# Mutating a nanobody against CPXM1

The target was human probable carboxypeptidase X1 (CPXM1).

Target sequence: TGCPPLGLESLRVSDSRLEASSSQSFGLGPHRGRLNIQSGLEDGDLYDGAWCAEEQDADPWFQVDAGHPTRFSGVITQGRNSVWRYDWVTSYKVQFSNDSRTWWGSRNHSSGMDAVFPANSDPETPVLNLLPEPQVARFIRLLPQTWLQGGAPCLRAEILAC

Starting nanobody, numbered sequentially along the chain: EVQLLESGGGEVQPGGSLRLSCAASGFTFSSYAISWYRQAPGKQREWVSTIYSGGKTNYAESVKGRFTISRDNAKNTLYLQMSSLRAEDTAVYYCARHGSKGSWYAFDYWGQGTLVTVKP

In silico complex, binder last:
């Protein structure tokens, strides 16, 4: 009855379909931005527990290529699972594209302005946001707007699609 | 100033129990993973247990089932409950804060240690 997950958590969406505006390190790259992914326990391993953009990135985004036109209906986010530091996004916008060049935003239905979705307030609790209107597109971007003060924009995600 | 102060060490008989404490100050304790390490005379420092910011725990195989790590974020205190103690558990026990991102070492601050002696 609800739309199923696209497959970030399950690895049905391969690493090659995930991109980001920037990453603090390989171990915090977009391939780690998968819902429920867990950090490795050794300092210096390449398996941190989220995607994290660079602190200097003025316009951070996390992008998923579904590979074909897909009806996107919702987004689930978590913060960063880490051995030494938690971080999390507290709000984000969502954009869509068919070619990864021209983007349009999810709109607040009543106002017509870009929707801003409340995100996380701790590192682990997943937060679901249903899109005001499902969108048919190939690419979806999450664009962090605010995050933990003094931290960095970090997230793990799953996408719901029918 | 970051400080980590261990306490609770002492002498105990085999099979006995001790509870170690590590009082933390000078940083946001709840945001960091903290570990226990130990060093027996003439041996290298050995990892014992880690507790992560969300409360998940991990243990060295040699102490699983006998030691329990916990934290009280309201009191900025890390604990290690040790039971079924054996002679090979004799060591100086240290708490250590995990390093920030980009550190070349696992830990950036260590306590002074507390001695645990399991009598023969």
């Amino acid at each position: 009855t609800g739309c199923p997950p696209l497959g970030l958590e399950s690895l049905r969406v391969s690493d090659s379909r995930l991109e980001a505006s920037s990453s603090q390190s390989f171990g915090l790259g977009p391939h780690r931005g998968r819902l429920n992914i867990q950090s490795g326990l050794e300092d210096g391993d390449l398996y941190d527990g989220a995607w994290c953009a660079e602190e200097q990135d003025a316009d951070p985004w996390f992008q998923v290529d579904a590979g074909h036109p897909t009806r996107f209906s919702g987004v689930i986010t978590q913060g960063r699972n880490s051995v030494w530091r938690y971080d999390w996004v507290t709000s984000y916008k969502v954009q869509f594209s068919n070619d990864s060049r021209t983007w349009w935003g999810s709109r607040n239905h009543s106002s017509g302005m870009d929707a801003v979705f409340p995100a996380n307030s701790d590192p682990e609790t997943p937060v679901l946001n249903l899109l005001p209107e499902p969108q048919v597109a190939r690419f979806i971007r999450l664009l962090p707007q605010t995050w933990l003060q003094g931290g960095a924009p970090c997230l793990r995600a799953e996408i719901l699609a029918c | 100033e970051v400080q980590l102060l261990e306490s609770g060490g002492g002498e105990v008989q085999p099979g006995g129990s001790l509870r170690l404490s590590c009082a933390a100050s000078g940083f946001t304790f709840s945001s960091y993973a903290i570990s226990w390490y130990r060093q027996a005379p003439g041996k290298q420092r050995e990892w014992v247990s880690t507790i992560y910011s969300g409360g998940k725990t991990n243990y060295a195989e040699s102490v699983k089932g006998r030691f329990t790590i916990s934290r009280d974020n309201a009191k900025n205190t890390l604990y290690l409950q040790m039971s079924s103690l054996r002679a090979e558990d004799t060591a100086v026990y240290y708490c250590a804060r995990h390093g920030s991102k980009g550190s070349w070492y696992a830990f950036d601050y260590w306590g002074q240690g507390t001695l645990v002696t399991v009598k023969p």

All structures and effects on binding described here were computed, and none was measured in the laboratory.

1. The mutation N58I, in the nanobody's CDR2, ranked as poorly as the starting design. It exchanged a polar amide for a branched hydrocarbon, but neither molecule could be placed reliably on the target, so no contacts explained the result. The starting design remained the parent, the best design so far and the basis for the next round.

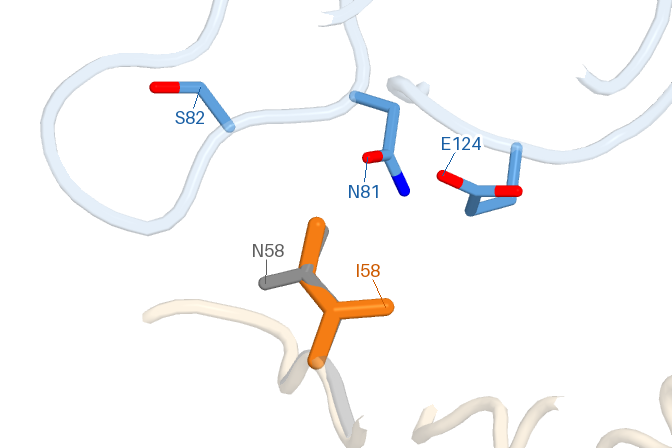
N58I near target N81, S82 and E124, with the parent overlaid on the new pose, the old side chain in gray, the new one in orange and target residues in blue. In every panel, a dashed line is a polar contact in that particular model; the discussion ignores those that don't recur across predictions.

2. T50R, also in CDR2, left the poor ranking unchanged. Arginine offered a long, positively charged side chain in place of a short hydroxyl-bearing one, yet this alone produced no well-defined complex. The parent was retained.

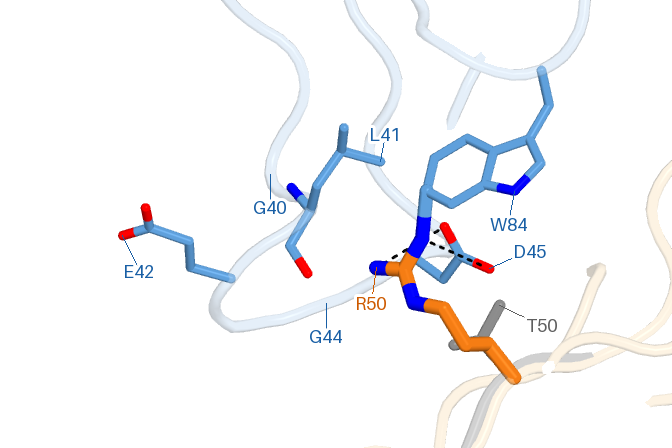
T50R near target L41, E42, D45 and W84, with the parent overlaid on the new pose.

3. S53T in CDR2 and W104K in CDR3 together ranked no better than the parent. The first added a methyl group, and the second replaced a large aromatic ring with a flexible cation. The binding orientation remained uncertain, and neither mutation was kept.

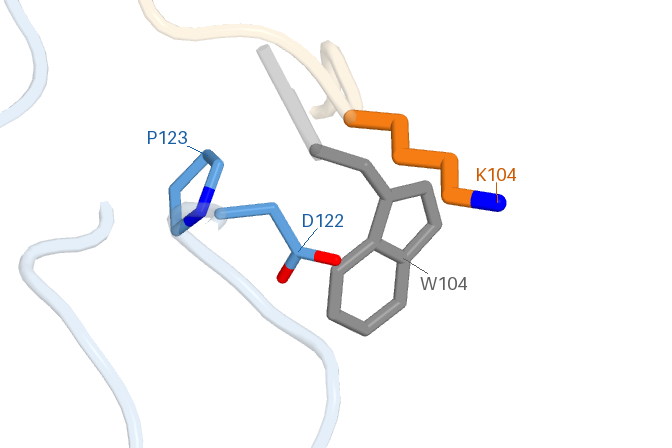
W104K near target D122 and P123, with the parent superimposed on the new pose.

4. The CDR3 mutations G99V, K101T and W104T were predicted to make no difference. All three introduced β-branched side chains, which tend to restrict a loop's backbone, but the nanobody still had no dependable position on the target. The set was discarded.

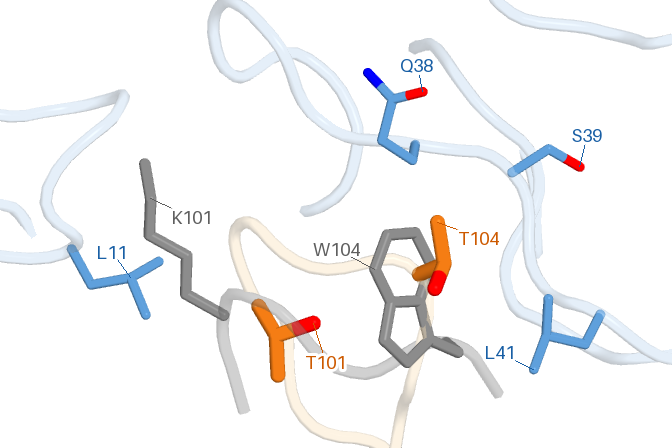
K101T and W104T near target L11, Q38, S39 and L41, with the parent overlaid on the new pose.

5. With G99D in CDR3, the design again ranked as poorly as its parent. A carboxylate now stood where there had been no side chain, but the model was too uncertain to assign it a partner. The starting design stayed in place.

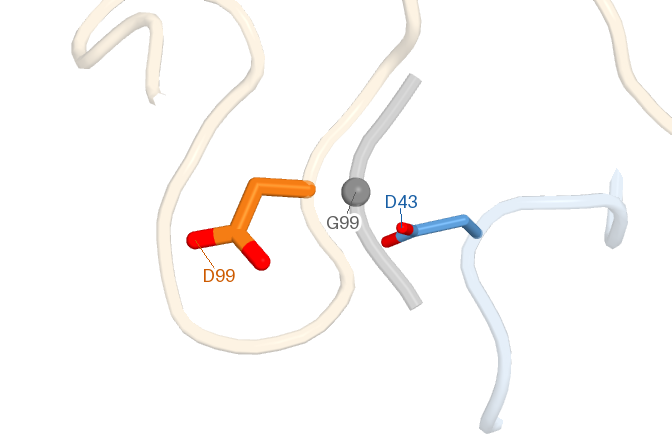
G99D near target D43, with the parent superimposed on the new pose.

6. T50R in CDR2 combined with K101P in CDR3 ranked better, and this design became the parent. Its placement was still unreliable, so contacts could not account for the gain. Since T50R alone had not helped in round 2, the proline probably mattered, either by itself or together with the arginine. It may have acted by stiffening CDR3 or by removing the lysine's charge.

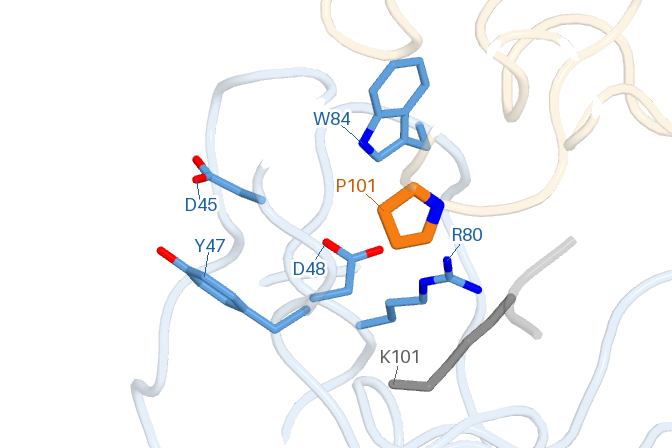
K101P near target D45, Y47, D48, R80 and W84, with the parent overlaid on the new pose.

7. S31N in CDR1 was predicted to be harmless but brought no clear benefit. The parent's serine had no trustworthy contacts, whereas the asparagine lay against target Y86 and shared a backbone hydrogen bond with it. A bond between backbones does not require a particular side chain, and here it came without a better ranking. The mutation was not carried forward.

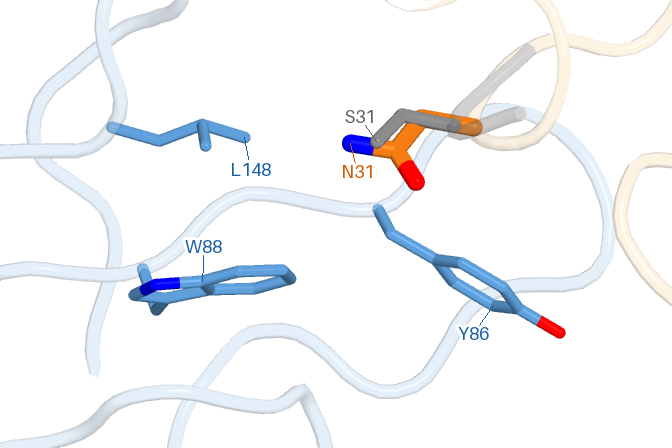
S31N beside target Y86, W88 and L148.

8. Predicted affinity decreased when Y32S in CDR1, Y52L in CDR2 and G102K in CDR3 were made together. The loss of two tyrosines may have removed useful aromatic surface, although the added lysine could also have been responsible. Neither complex was defined well enough to decide, and the round 6 parent was kept.

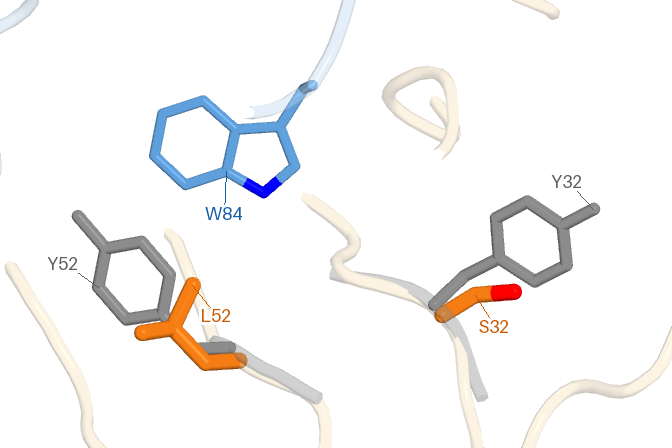
Y52L and Y32S near target W84, with the parent superimposed on the new pose.

9. S31H, S53T and S100Y, one in each CDR, produced a large increase in predicted affinity and gave a new parent. The previously uncertain complex now had a defined interface along the target loop from S82 to W88. Nanobody H31 formed a backbone hydrogen bond with target Y86 and rested against Y86, W88 and L148, a surface well suited to a flat ring. Nanobody T53 hydrogen-bonded to the backbone of target S82 and V83 and fitted against V83, W84 and Y86, in keeping with threonine's mix of polar and nonpolar groups. In CDR3, Y100 met target L28. No single mutation could be credited: S53T had not helped in a different combination in round 3, and the backbone bond at position 31 had appeared without benefit in round 7.

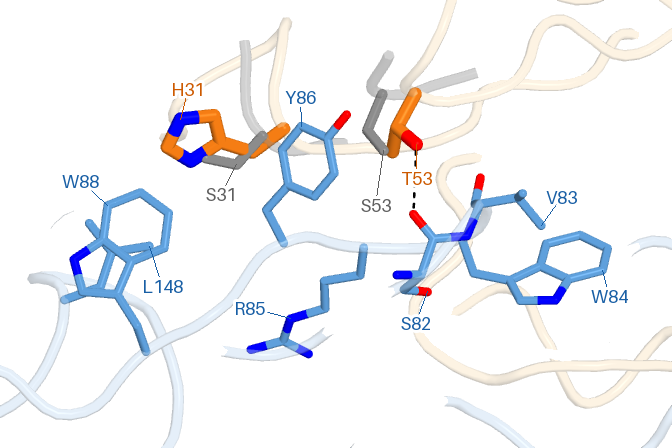
S53T and S31H beside target S82 to Y86, W88 and L148.

10. With A33L in CDR1, R50F in CDR2, and H98L, P101I and G102W in CDR3, the modelled interface deteriorated sharply. In the parent, A33, R50 and H98 all touched target W84; A33 also shared a backbone hydrogen bond with it, and R50 formed a salt bridge with target D43. Nanobody P101 and G102 had no consistent partners. The mutant could no longer be placed reliably. Phenylalanine could not replace the ion pair, and leucine at position 33 may have crowded the closely paired backbones, but the five effects were not separated. All were rejected.

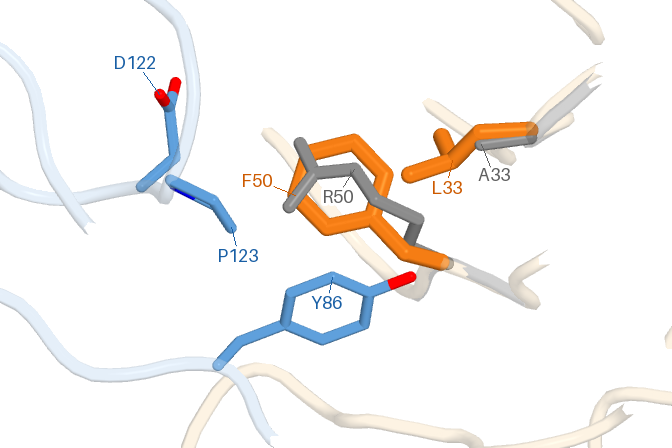
R50F and A33L near target Y86, D122 and P123, with the parent overlaid on the new pose.

11. The combination of Y32Q in CDR1, Y52W and T53A in CDR2, and P101L in CDR3 ranked far worse. The parent's Y32 had lain against target R85, while its Y52 had hydrogen-bonded to target D43 and contacted V83 and W84. The mutations removed the ring at position 32, the hydroxyls at 52 and 53, and the proline's backbone constraint. Any of these losses might explain why the mutant had no well-defined binding mode. The round 9 parent stood.

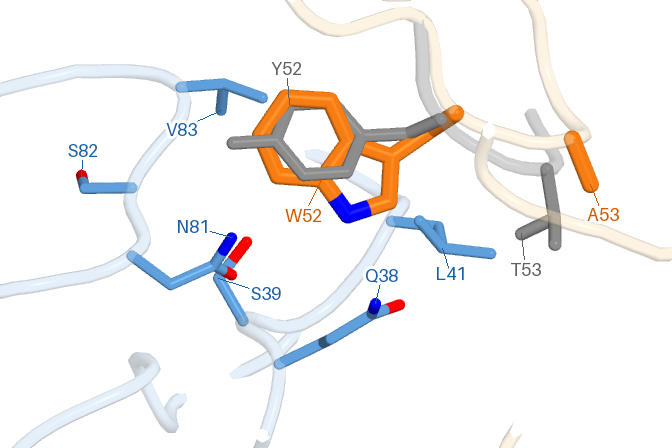
Y52W and T53A near target Q38, L41, S82 and V83, with the parent superimposed on the new pose.

12. Five CDR3 mutations, G99D, G102R, S103G, Y105S and F107Y, were together predicted to be helpful, and all passed into the new parent. Nanobody G99 had only grazed target R85, whereas D99 lay against it and formed a salt bridge, despite the nearby negative charge of target E55. The new R102 brushed target L46, and positions 103, 105 and 107 had no persistent target contact before or after. The salt bridge was the most visible explanation, though changes in loop shape may also have contributed. G99D had done nothing for the starting design in round 5, so any benefit presumably depended on the other mutations now present.

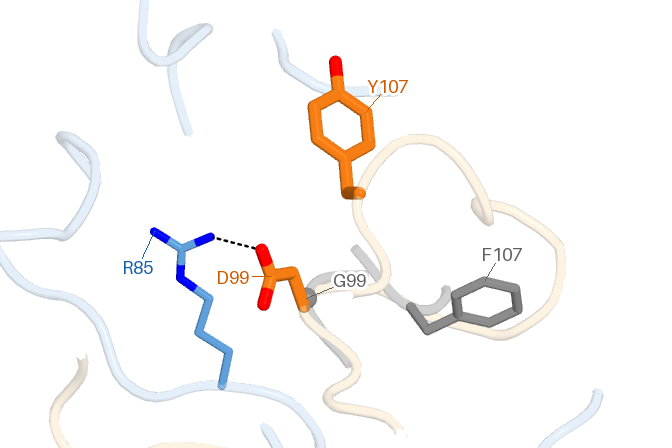
G99D and F107Y shown with target R85.

13. Y32E in CDR1 and H98Y in CDR3 decreased predicted affinity and were dropped. The parent's Y32 and H98 had fitted against target R85 and W84, respectively. In the mutant, E32 made only glancing contact with those two residues, and Y98 scarcely reached W84. Nanobody D99 also exchanged its salt bridge with target R85 for one with R80 and came near the like charge of D48, while nanobody Y100 gained contact with target G44. These new interactions apparently did not compensate for the looser fit around W84 and R85.

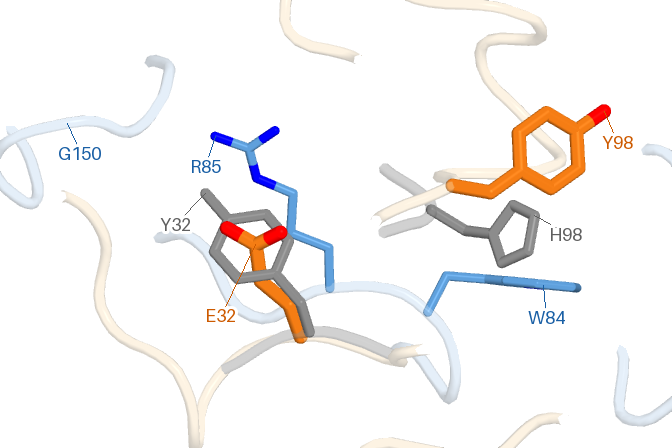
Y32E and H98Y beside target W84, R85 and G150.

14. Y100W and W104Y in CDR3 left predicted affinity about the same. The larger ring at position 100 kept its contact with target L28 and extended to G27, Y47 and D48. Nanobody Y104 met target L46, where W104 had lacked a regular partner, and the backbone of nanobody G54 gained a hydrogen bond to target Y86. However, H31 lost contact with target W88, and T53 with target W84. Gains and losses may have cancelled, and the parent was retained.

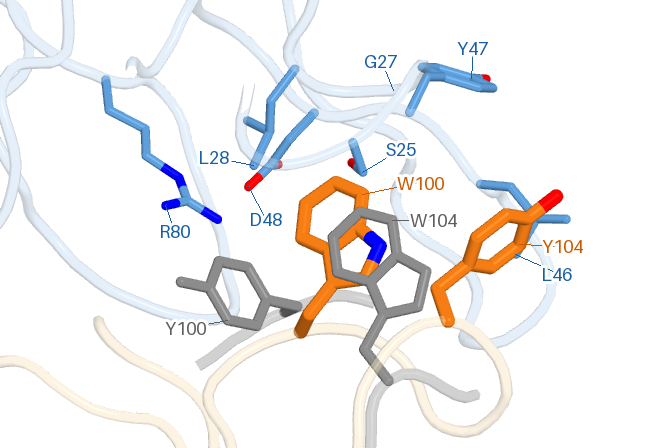
Y100W and W104Y beside target G27, L28, L46, Y47 and D48.

The best design was that of round 12, which carried S31H, T50R, S53T, G99D, S100Y, K101P, G102R, S103G, Y105S and F107Y. It ranked far better than the starting nanobody, and its interface was predicted with moderate confidence.

Final sequence: EVQLLESGGGEVQPGGSLRLSCAASGFTFSHYAISWYRQAPGKQREWVSRIYTGGKTNYAESVKGRFTISRDNAKNTLYLQMSSLRAEDTAVYYCARHDYPRGWSAYDYWGQGTLVTVKP

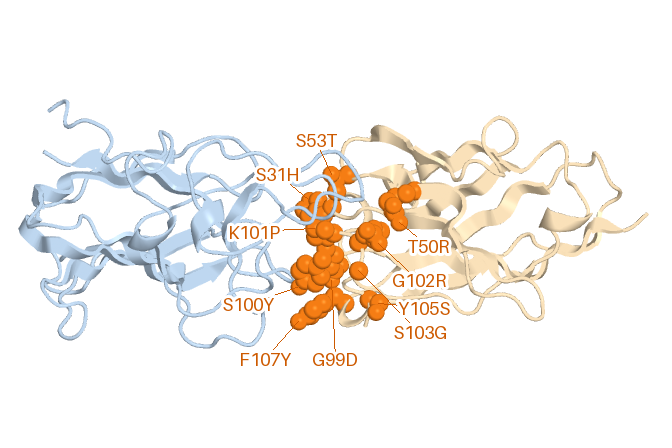
The final complex, with the target in pale blue, the nanobody in pale orange and side chains that differ from the start as orange spheres.

Against CPXM1, the predictions favored a binder that hydrogen-bonded to the backbone of the target's S82 to Y86 stretch through positions 31, 33 and 53, and surrounded target W84 with A33, R50, Y52, T53, H98 and, in the final model, P101. The preferred side chains were a flat ring at 31 for target Y86, W88 and L148, an aromatic at 32 against R85, a small residue at 33 and a compact hydroxyl-bearing one at 53. Complementary polar groups completed the site: a cation at 50 and a hydrogen-bond donor at 52 for target D43, and a carboxylate at 99 for target R85. At position 100, both tyrosine and tryptophan were accommodated beside target L28.

Because most mutations were made in groups, these preferences remained inferences. The predictions argued against combinations that stripped the tyrosines from 32 and 52, traded the polar groups at 50 and 53 for hydrocarbon, or put bulkier residues next to target W84. They also gave no advantage to extra contact at the edge of the site when it came with losses along the central loop.